# Nanobody swaps against a DUF2283 protein

The target was a small DUF2283 domain-containing protein from Halobacteroidaceae. Its site lay across several strands and the adjoining loops, mixing acidic side chains with tyrosines and aliphatic residues.

Target sequence: MMEIEFKVKVTYDQEADLGYIYLAEICEGEVEYSIKVEDKVLDFDGEGRLLGIEFLDGKAGLPKSLISKLEGEK

Starting nanobody: QVQLVESGGGLVQAGGSLRLSCAASGSTSSPNRPGWYRQAPGKQRELVATILAAGTTIYADSVKGRFTISRDNAKNTVYLQMNSLKPEDTAVYYCRHSYFRGGSLIDYWGQGTQVTVSS

The predicted pose of the binder on its target:
């Protein structure tokens, strides 16, 4: 079993309650299709690789530890 | 600089219809996740409708079957057709255009257009 850690960027728009977790840098044209699962939108490239996740209900859907950090960054 | 201008809001009786438009200037590319959000006084801004990559549309449950989002890429414009309007639809409606730029999703928002539905 292999375990690795890497940094991800998380953004949160407090006014719209929109969150995003970047699993990669996402450049123009890379997102080929998206799938909605409940309050989350999964963004995929043309090879079916998951690039990131948008949270349409950020406070309800994002991990609580991330919400605490994002609100402290204000 | 991307600028969004909403239009088509106003006062309408319950059961009526409105068509909102959101025209974008300052960008040559189409947005990845154009959409409409609304905010009533004292409430959080909430999703109304959006268009995902490959064209899938999403609607809030409260508007399904009554509202239709569409886009005209040649005019760089996104529309919201609102039918069977209810007093509960009263809000400021904001247009969202999102772009993947510099490795991130960047949102642009319009100034909002008021929709008031009288009973």
């Amino acid at each position: 079993m292999m375990e690795i850690e890497f940094k991800v960027k998380v953004t949160y728009d407090q006014e719209a309650d929109l969150g995003y977790i970047y699993l990669a840098e996402i450049c123009e044209g890379e997102v080929e299709y998206s799938i909605k699962v409940e309050d989350k939108v999964l963004d995929f490239d043309g090879e079916g690789r998951l690039l990131g996740i948008e949270f349409l209900d950020g406070k309800a859907g994002l991990p609580k530890s991330l919400i605490s950090k994002l609100e402290g960054e204000k | 600089q991307v600028q969004l201008v909403e239009s088509g809001g106003g006062l309408v009786q319950a059961g009526g219809s409105l068509r909102l438009s959101c025209a974008a200037s300052g960008s040559t590319s189409s947005p990845n996740r154009p959409g409409w959000y609304r905010q009533a006084p004292g409430k959080q801004r909430e999703l109304v409708a959006t268009i995902l990559a490959a064209g899938t549309t999403i609607y809030a449950d409260s508007v399904k079957g009554r509202f239709t989002i569409s886009r005209d890429n040649a005019k760089n414009t996104v529309y919201l057709q609102m039918n069977s309007l209810k007093p509960e639809d009263t809000a400021v409606y904001y247009c969202r255009h999102s772009y993947f730029r510099g490795g991130s999703l960047i949102d642009y928002w319009g100034q909002g257009t008021q929709v008031t539905v009288s009973s």

Every structure and effect on binding described here was computed, with nothing measured by experiment. Numbering runs sequentially along each chain, without an antibody scheme. Each mutant was built on and compared with the best design so far, the incumbent.

In the starting model, binder R33 in CDR1 and R96 in CDR3 reached the acidic strand residues of the target, while F100 and L105 in CDR3 lay against target Y20. CDR2 covered the region around target S34, K36 and V41. The framework also took part, with binder Y37, Q44, R45 and W109 meeting the target stretch from Q14 to L18.

## CDR1 and the tip of CDR3

The first mutant, S29Y with R33P, ranked far lower than the starting design and could not be placed reliably on the target. Binder S29 had only grazed target E28, whereas R33 had hydrogen-bonded to target S34 and formed salt bridges with D43 and E54. Proline offers no charge and constrains the backbone, making it the likelier culprit, though the swaps were not separated.

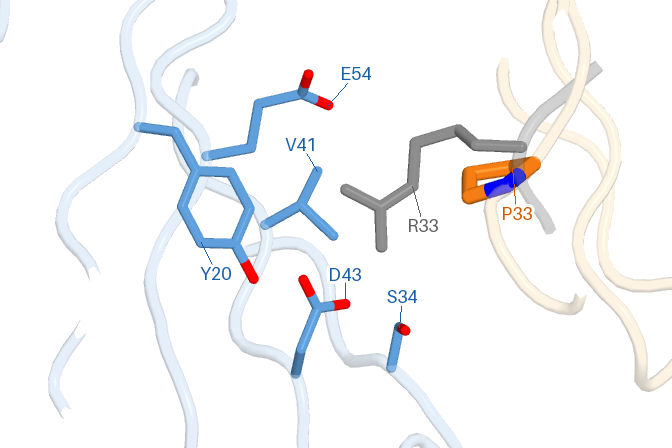
R33P, laid onto the earlier design's pose, near target S34, D43 and E54, with the old side chain gray, the new one orange and target residues blue. Dashes in these pictures mark polar contacts in a single prediction; the description keeps to bonds found in a majority of the models.

A54S with S104G ranked higher and became the incumbent. In CDR2, position 54 gave up its contact with target Y33. In CDR3, S104 had hydrogen-bonded to target K9 and rested against Y22, while the glycine made a backbone-to-backbone hydrogen bond with target I26. Binder L47 and T56 gained contacts with target L56 and K36 respectively, and other backbone bonds were exchanged. Glycine's flexibility may have let the loop settle better, but neither swap could be credited alone.

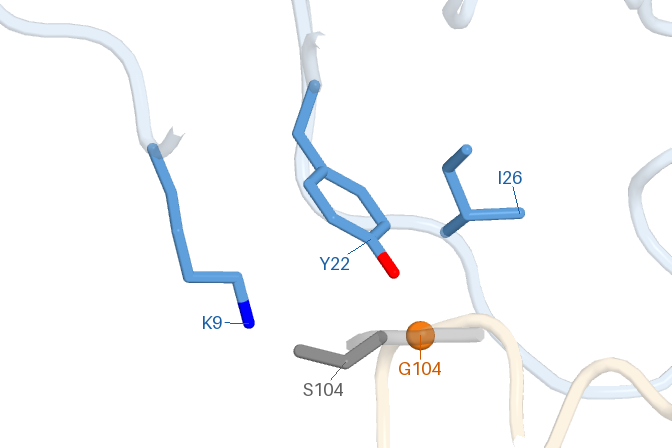
S104G beside target K9, Y22 and I26.

Combining F100M and G104A in CDR3 gave a mutant that ranked lower. Binder F100 had nestled among target Y20, I26, V31 and D43, but methionine lay along I26, C27 and E28. Alanine touched target Y22 and lacked the glycine's backbone bond to I26. Either the missing aromatic ring or the added methyl group could have unsettled the loop.

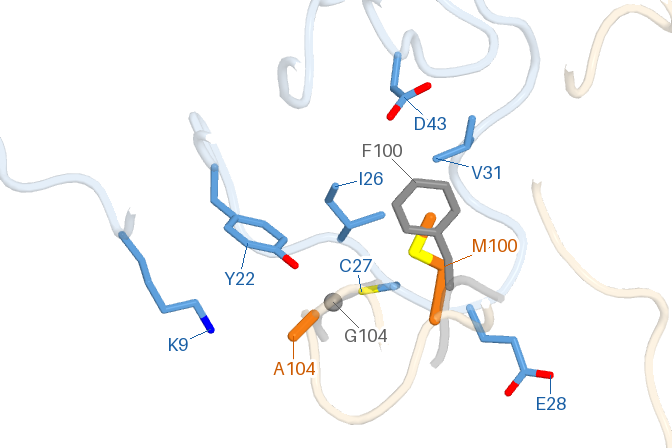
F100M and G104A with target Y22, I26, C27, E28, V31 and D43.

R33E on its own ranked far lower, and its model had no dependable binding position. The swap replaced the arginine that paired with target D43 and E54 by another carboxylate. Attraction presumably turned into repulsion, although this mutant could not show whether simply losing arginine would have been enough.

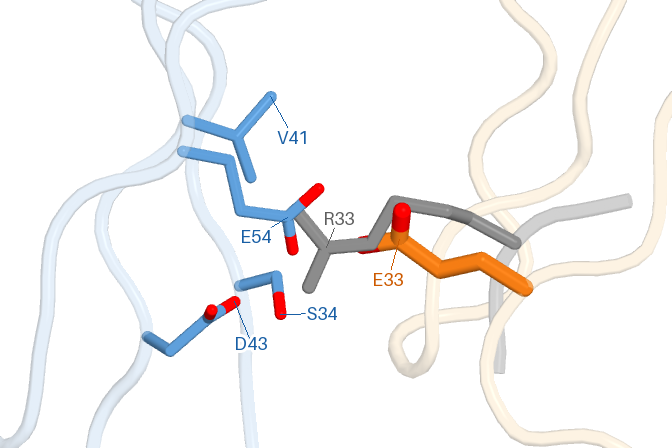
R33E near target S34, V41, D43 and E54.

The mutant carrying G104F and D107E also ranked far lower, with its placement left uncertain. A phenyl ring may not have fitted where binder G104 had brought its backbone up to target I26. The other swap kept a negative charge at a CDR3 position already close to target D13, only on a longer side chain. Their effects could not be told apart.

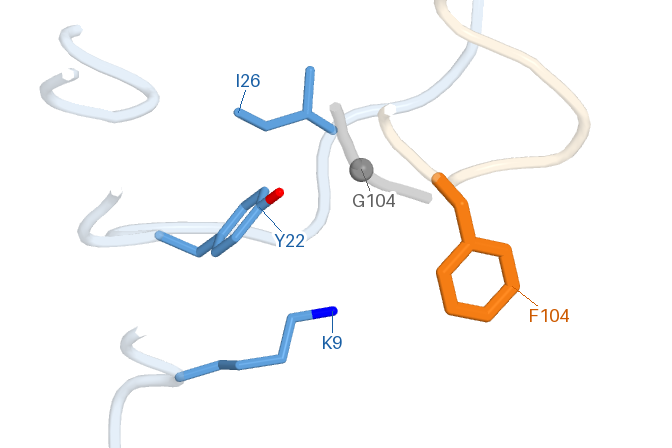
G104F, laid onto the earlier design's pose, with target K9, Y22 and I26.

## Facing the tyrosines and the acidic patch

L105V, a conservative swap in CDR3, ranked far lower. Like leucine, valine touched target Y20 and kept a backbone hydrogen bond to Y22, and it even added packing against Y22. The losses lay elsewhere, between binder R45, L47 and T56 and target E15, L56 and K36 respectively. The local contacts did not explain so large a drop, though a shorter, beta-branched side chain may have altered how the whole nanobody sat.

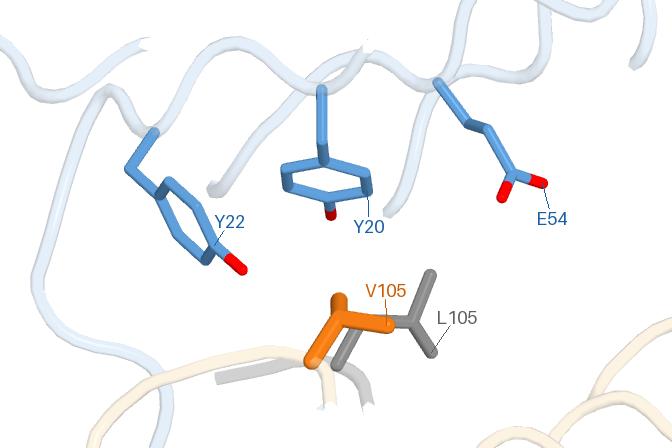
L105V with target Y20, Y22 and E54.

Back in CDR1, R33Q ranked far lower and yielded no trustworthy arrangement of the complex. Glutamine can donate hydrogen bonds, but it lacks the reach and charge with which arginine engaged target D43 and E54. Since a neutral residue also fared badly, repulsion was probably not the whole story for glutamate.

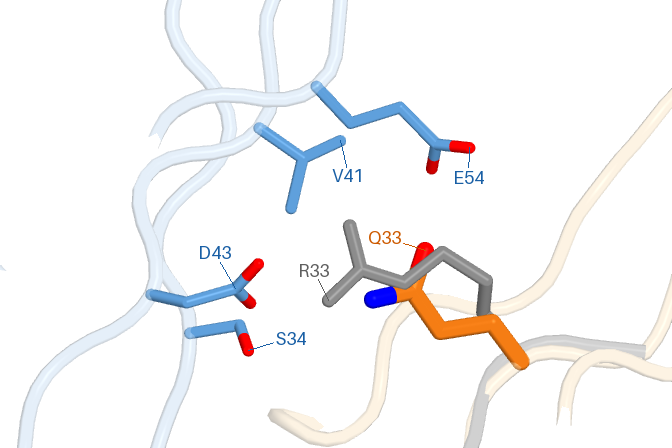
R33Q, laid onto the earlier design's pose, near target S34, V41, D43 and E54.

With the shorter amide of R33N, the design again ranked far lower. Asparagine made no consistent contact with the target, giving up the salt bridges, the hydrogen bond to target S34 and the packing against V41. Binder F100 also lost touch with target D43. Polarity alone evidently could not stand in for a long, positively charged side chain.

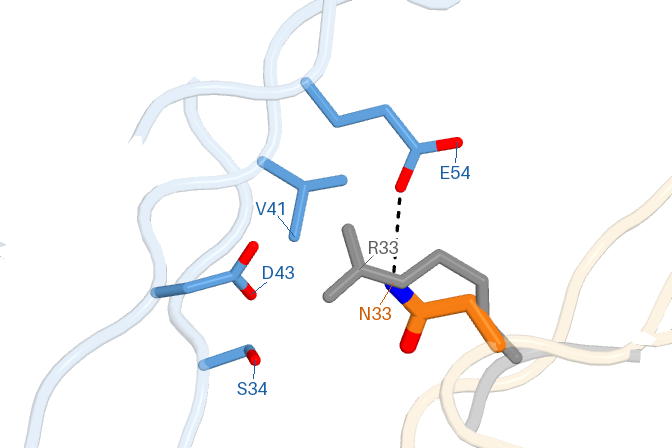
R33N near target S34, V41, D43 and E54.

Pairing R33Q with L105S ranked far lower, and the prediction did not settle on a binding mode. Serine removed the hydrophobic bulk that binder L105 had laid against target Y20. Because R33Q had caused a similar fall by itself, this mutant showed only that serine did not rescue it.

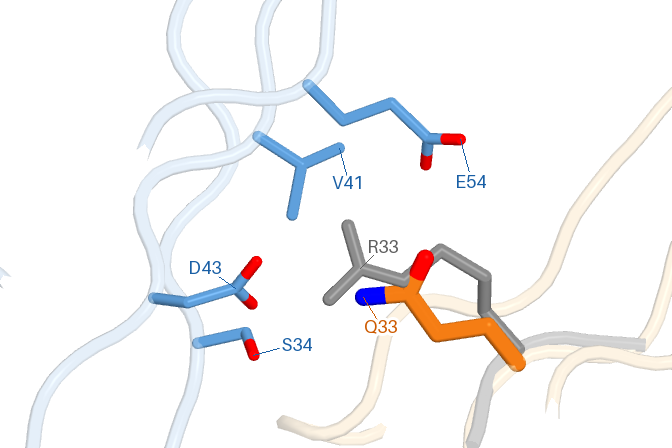
R33Q, laid onto the earlier design's pose, with target S34, V41, D43 and E54.

## CDR2 and the base of CDR3

L52Q together with R96N ranked far lower and left the docking in doubt. Binder L52 in CDR2 had rested on target S34 and V41, while R96 had lain against target L18 and formed a salt bridge with E54. The amides removed both a greasy surface and a positive charge, and either loss could have mattered.

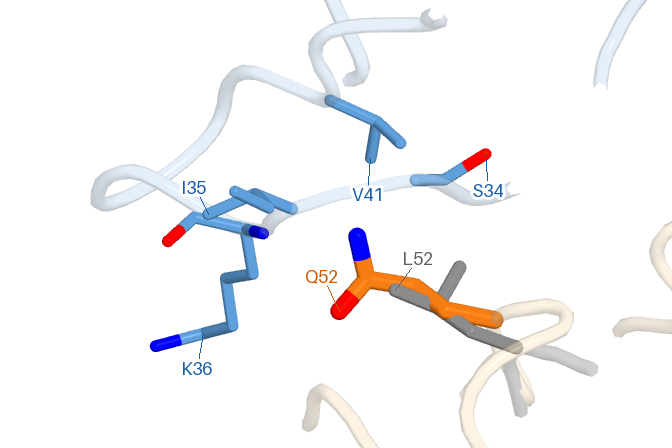
L52Q, laid onto the earlier design's pose, beside target S34, I35, K36 and V41.

The next mutant, R96S with L105K, ranked far lower, again without a credible placement. Serine could not supply the salt bridge from binder position 96 to target E54, and lysine put a charge where leucine had met target Y20. Adding a positive residue elsewhere in CDR3 thus did not make up for what was lost.

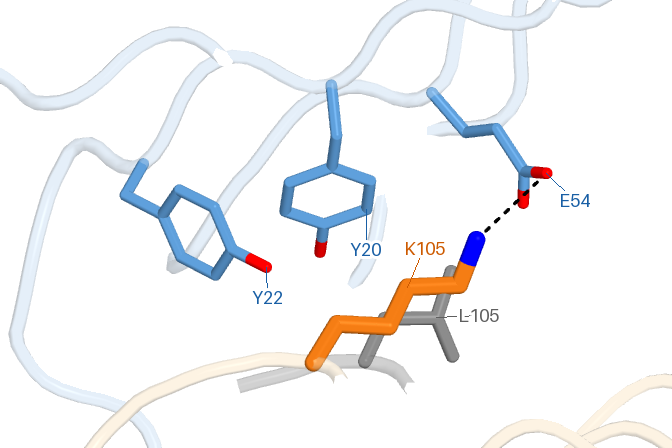
L105K with target Y20, Y22 and E54.

Within CDR2, L52Y plus T57E ranked lower. Tyrosine kept leucine's contacts with target S34 and V41, and glutamate formed no lasting interaction with target K36, which threonine had only brushed. Binder S54 picked up target Y33, but R33 lost target V41 and L47 lost target L56. The larger ring may have nudged its neighbours, although the glutamate could also have been responsible.

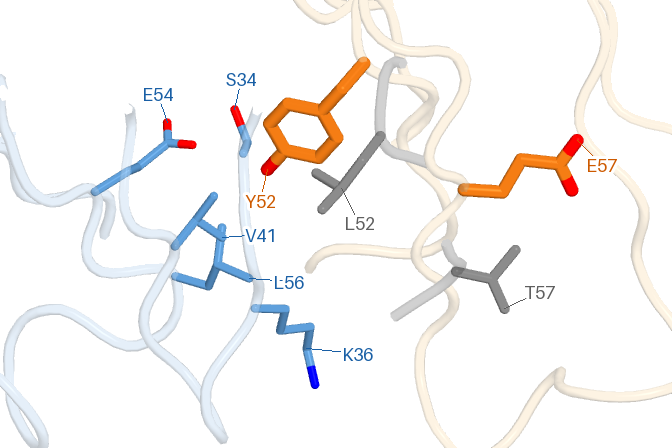
L52Y and T57E with target S34, K36, V41, E54 and L56.

## Around the rim and at the centre

P34M in CDR1 with Y99V in CDR3 ranked higher, and both swaps were carried into the new incumbent. Neither position engaged the target consistently, before or after. Elsewhere, binder S29 gained a hydrogen bond to target E28, R33 packed against target E54, and the T57 backbone bonded to target K36. The benefit was probably indirect, through loop shape or packing within the nanobody, and could not be assigned to either swap.

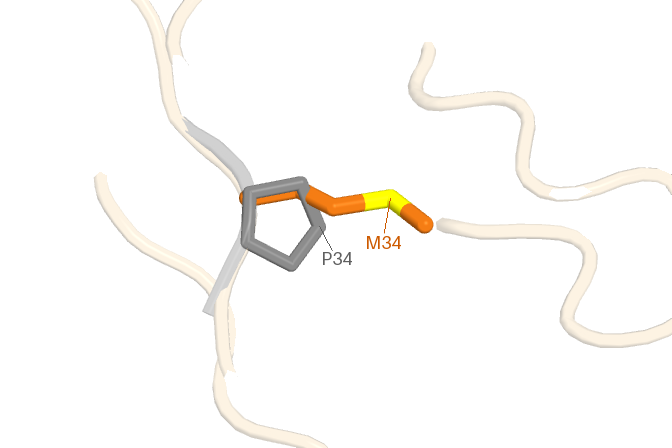
P34M, with no target residue close enough to be drawn.

T56I ranked about level with the incumbent and was not kept. Threonine and isoleucine at this CDR2 position both leaned against target K36, while binder R33 lost its packing against target E54. The similar result suggested that the threonine hydroxyl mattered little and that either beta-branched side chain could serve.

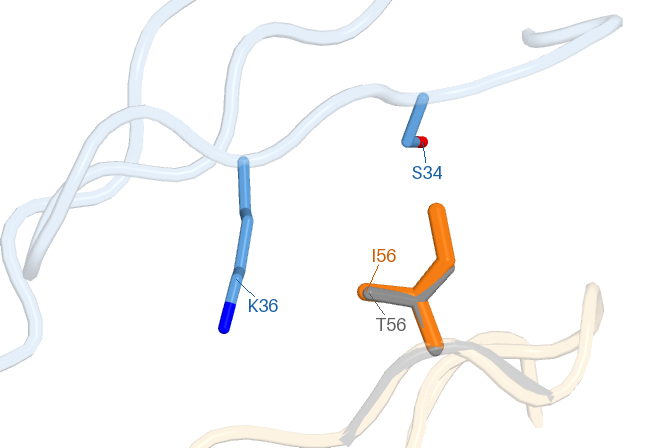
T56I beside target S34 and K36.

The combination of T50D and R96L ranked far lower, and no convincing complex emerged. Binder T50 in CDR2 had been in marginal contact with target L56, a hydrophobic neighbour poorly suited to aspartate. Leucine at 96 could in principle have covered target L18, but could not pair with E54. Together the swaps also made the binder more negative opposite an acidic surface.

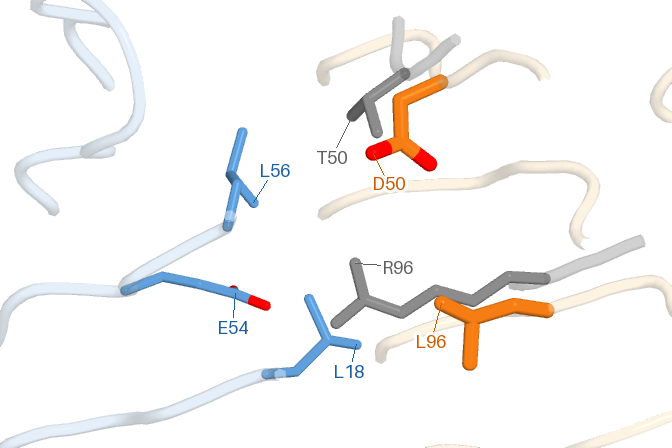
R96L and T50D with target L18, E54 and L56.

L52I with F100R ranked far lower. Isoleucine moved from leucine's partner, target V41, to target Y33 and S34, and binder T56 and T57 lost their hold on target K36. Arginine abandoned target Y20, V31 and D43 to lie along I26, C27 and E28, much as methionine had. That repeated shift suggested that the phenyl ring suited this hydrophobic patch better than a flexible chain, though both replacements came with a second swap.

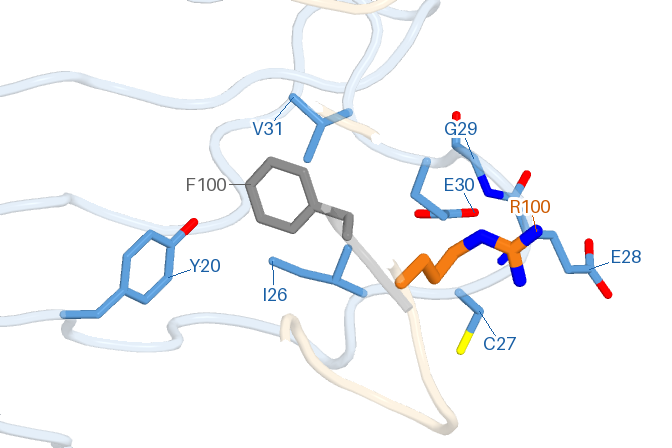
F100R with target Y20, I26, C27, E28 and V31.

S98G, alone in CDR3, ranked higher and took over as the incumbent. Neither serine nor glycine held a contact with the target, and binder R33 actually lost packing against target V41 and E54. The contacts therefore did not account for the gain. Glycine may have eased a backbone conformation that presented nearby F100 to the target.

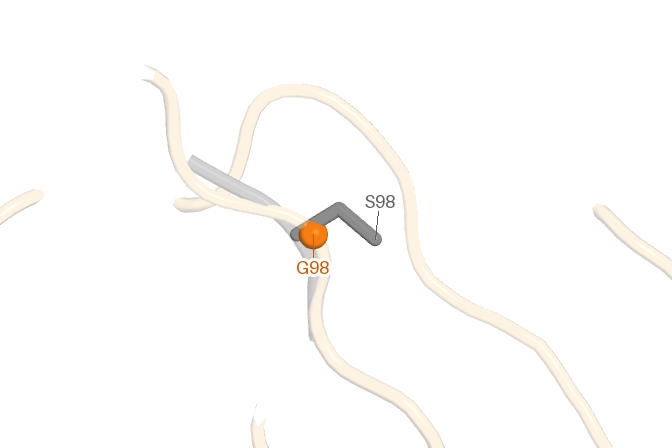
S98G, with no target residue near enough to be shown.

R96S by itself ranked far lower. Serine reached neither target L18 nor E54, and binder R33 lost its salt bridge with target D43 while gaining contact with L56. Binder D107 no longer sat close to the like charges of target D13 and E54, but this did not compensate. Isolating the swap supported the inference that losing R96 could explain the earlier falls with asparagine, serine and leucine at this position.

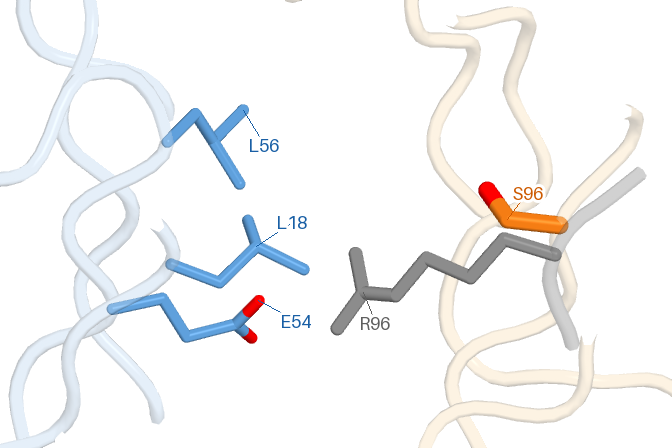
R96S near target L18, E54 and L56.

## What the target wants

The best design overall carried P34M, A54S, S98G, Y99V and S104G. It ranked far higher than the start, and its interface was predicted with confidence.

Final nanobody: QVQLVESGGGLVQAGGSLRLSCAASGSTSSPNRMGWYRQAPGKQRELVATILASGTTIYADSVKGRFTISRDNAKNTVYLQMNSLKPEDTAVYYCRHGVFRGGGLIDYWGQGTQVTVSS

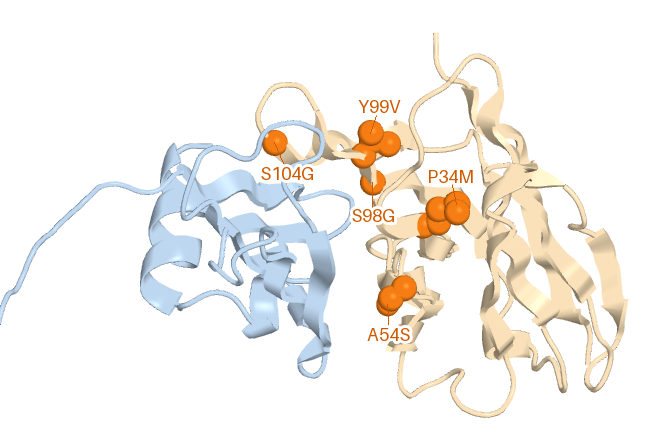
The whole final complex, with the target pale blue, the binder pale orange and side chains that differ from the start as orange spheres.

The predictions favored arginine at binder positions 33 and 96 most clearly, with R33 bridging target D43 and E54, and R96 pairing with E54 while lying against L18. Every mutant that replaced either ranked far lower. They also favored leucine at 105 against target Y20, where even valine was costly. With less certainty, because those swaps came in pairs, they favored phenylalanine at 100 among target Y20, I26 and V31, leucine at 52 on target V41, and glycine at 104, whose backbone joined that of G103 in bonding to target I26.

Binder Y37 and W109 on target L18, R45 opposite target E15, and L47 and I58 on target L56 completed the modelled interface but were never varied. Position 56 accepted threonine or isoleucine beside target K36.

The predictions argued against neutral or acidic residues in place of the arginines, and more tentatively against added bulk at 104. Room for improvement lay in the loop residues around these anchors, as glycine at 98 raised the ranking with no target contact of its own.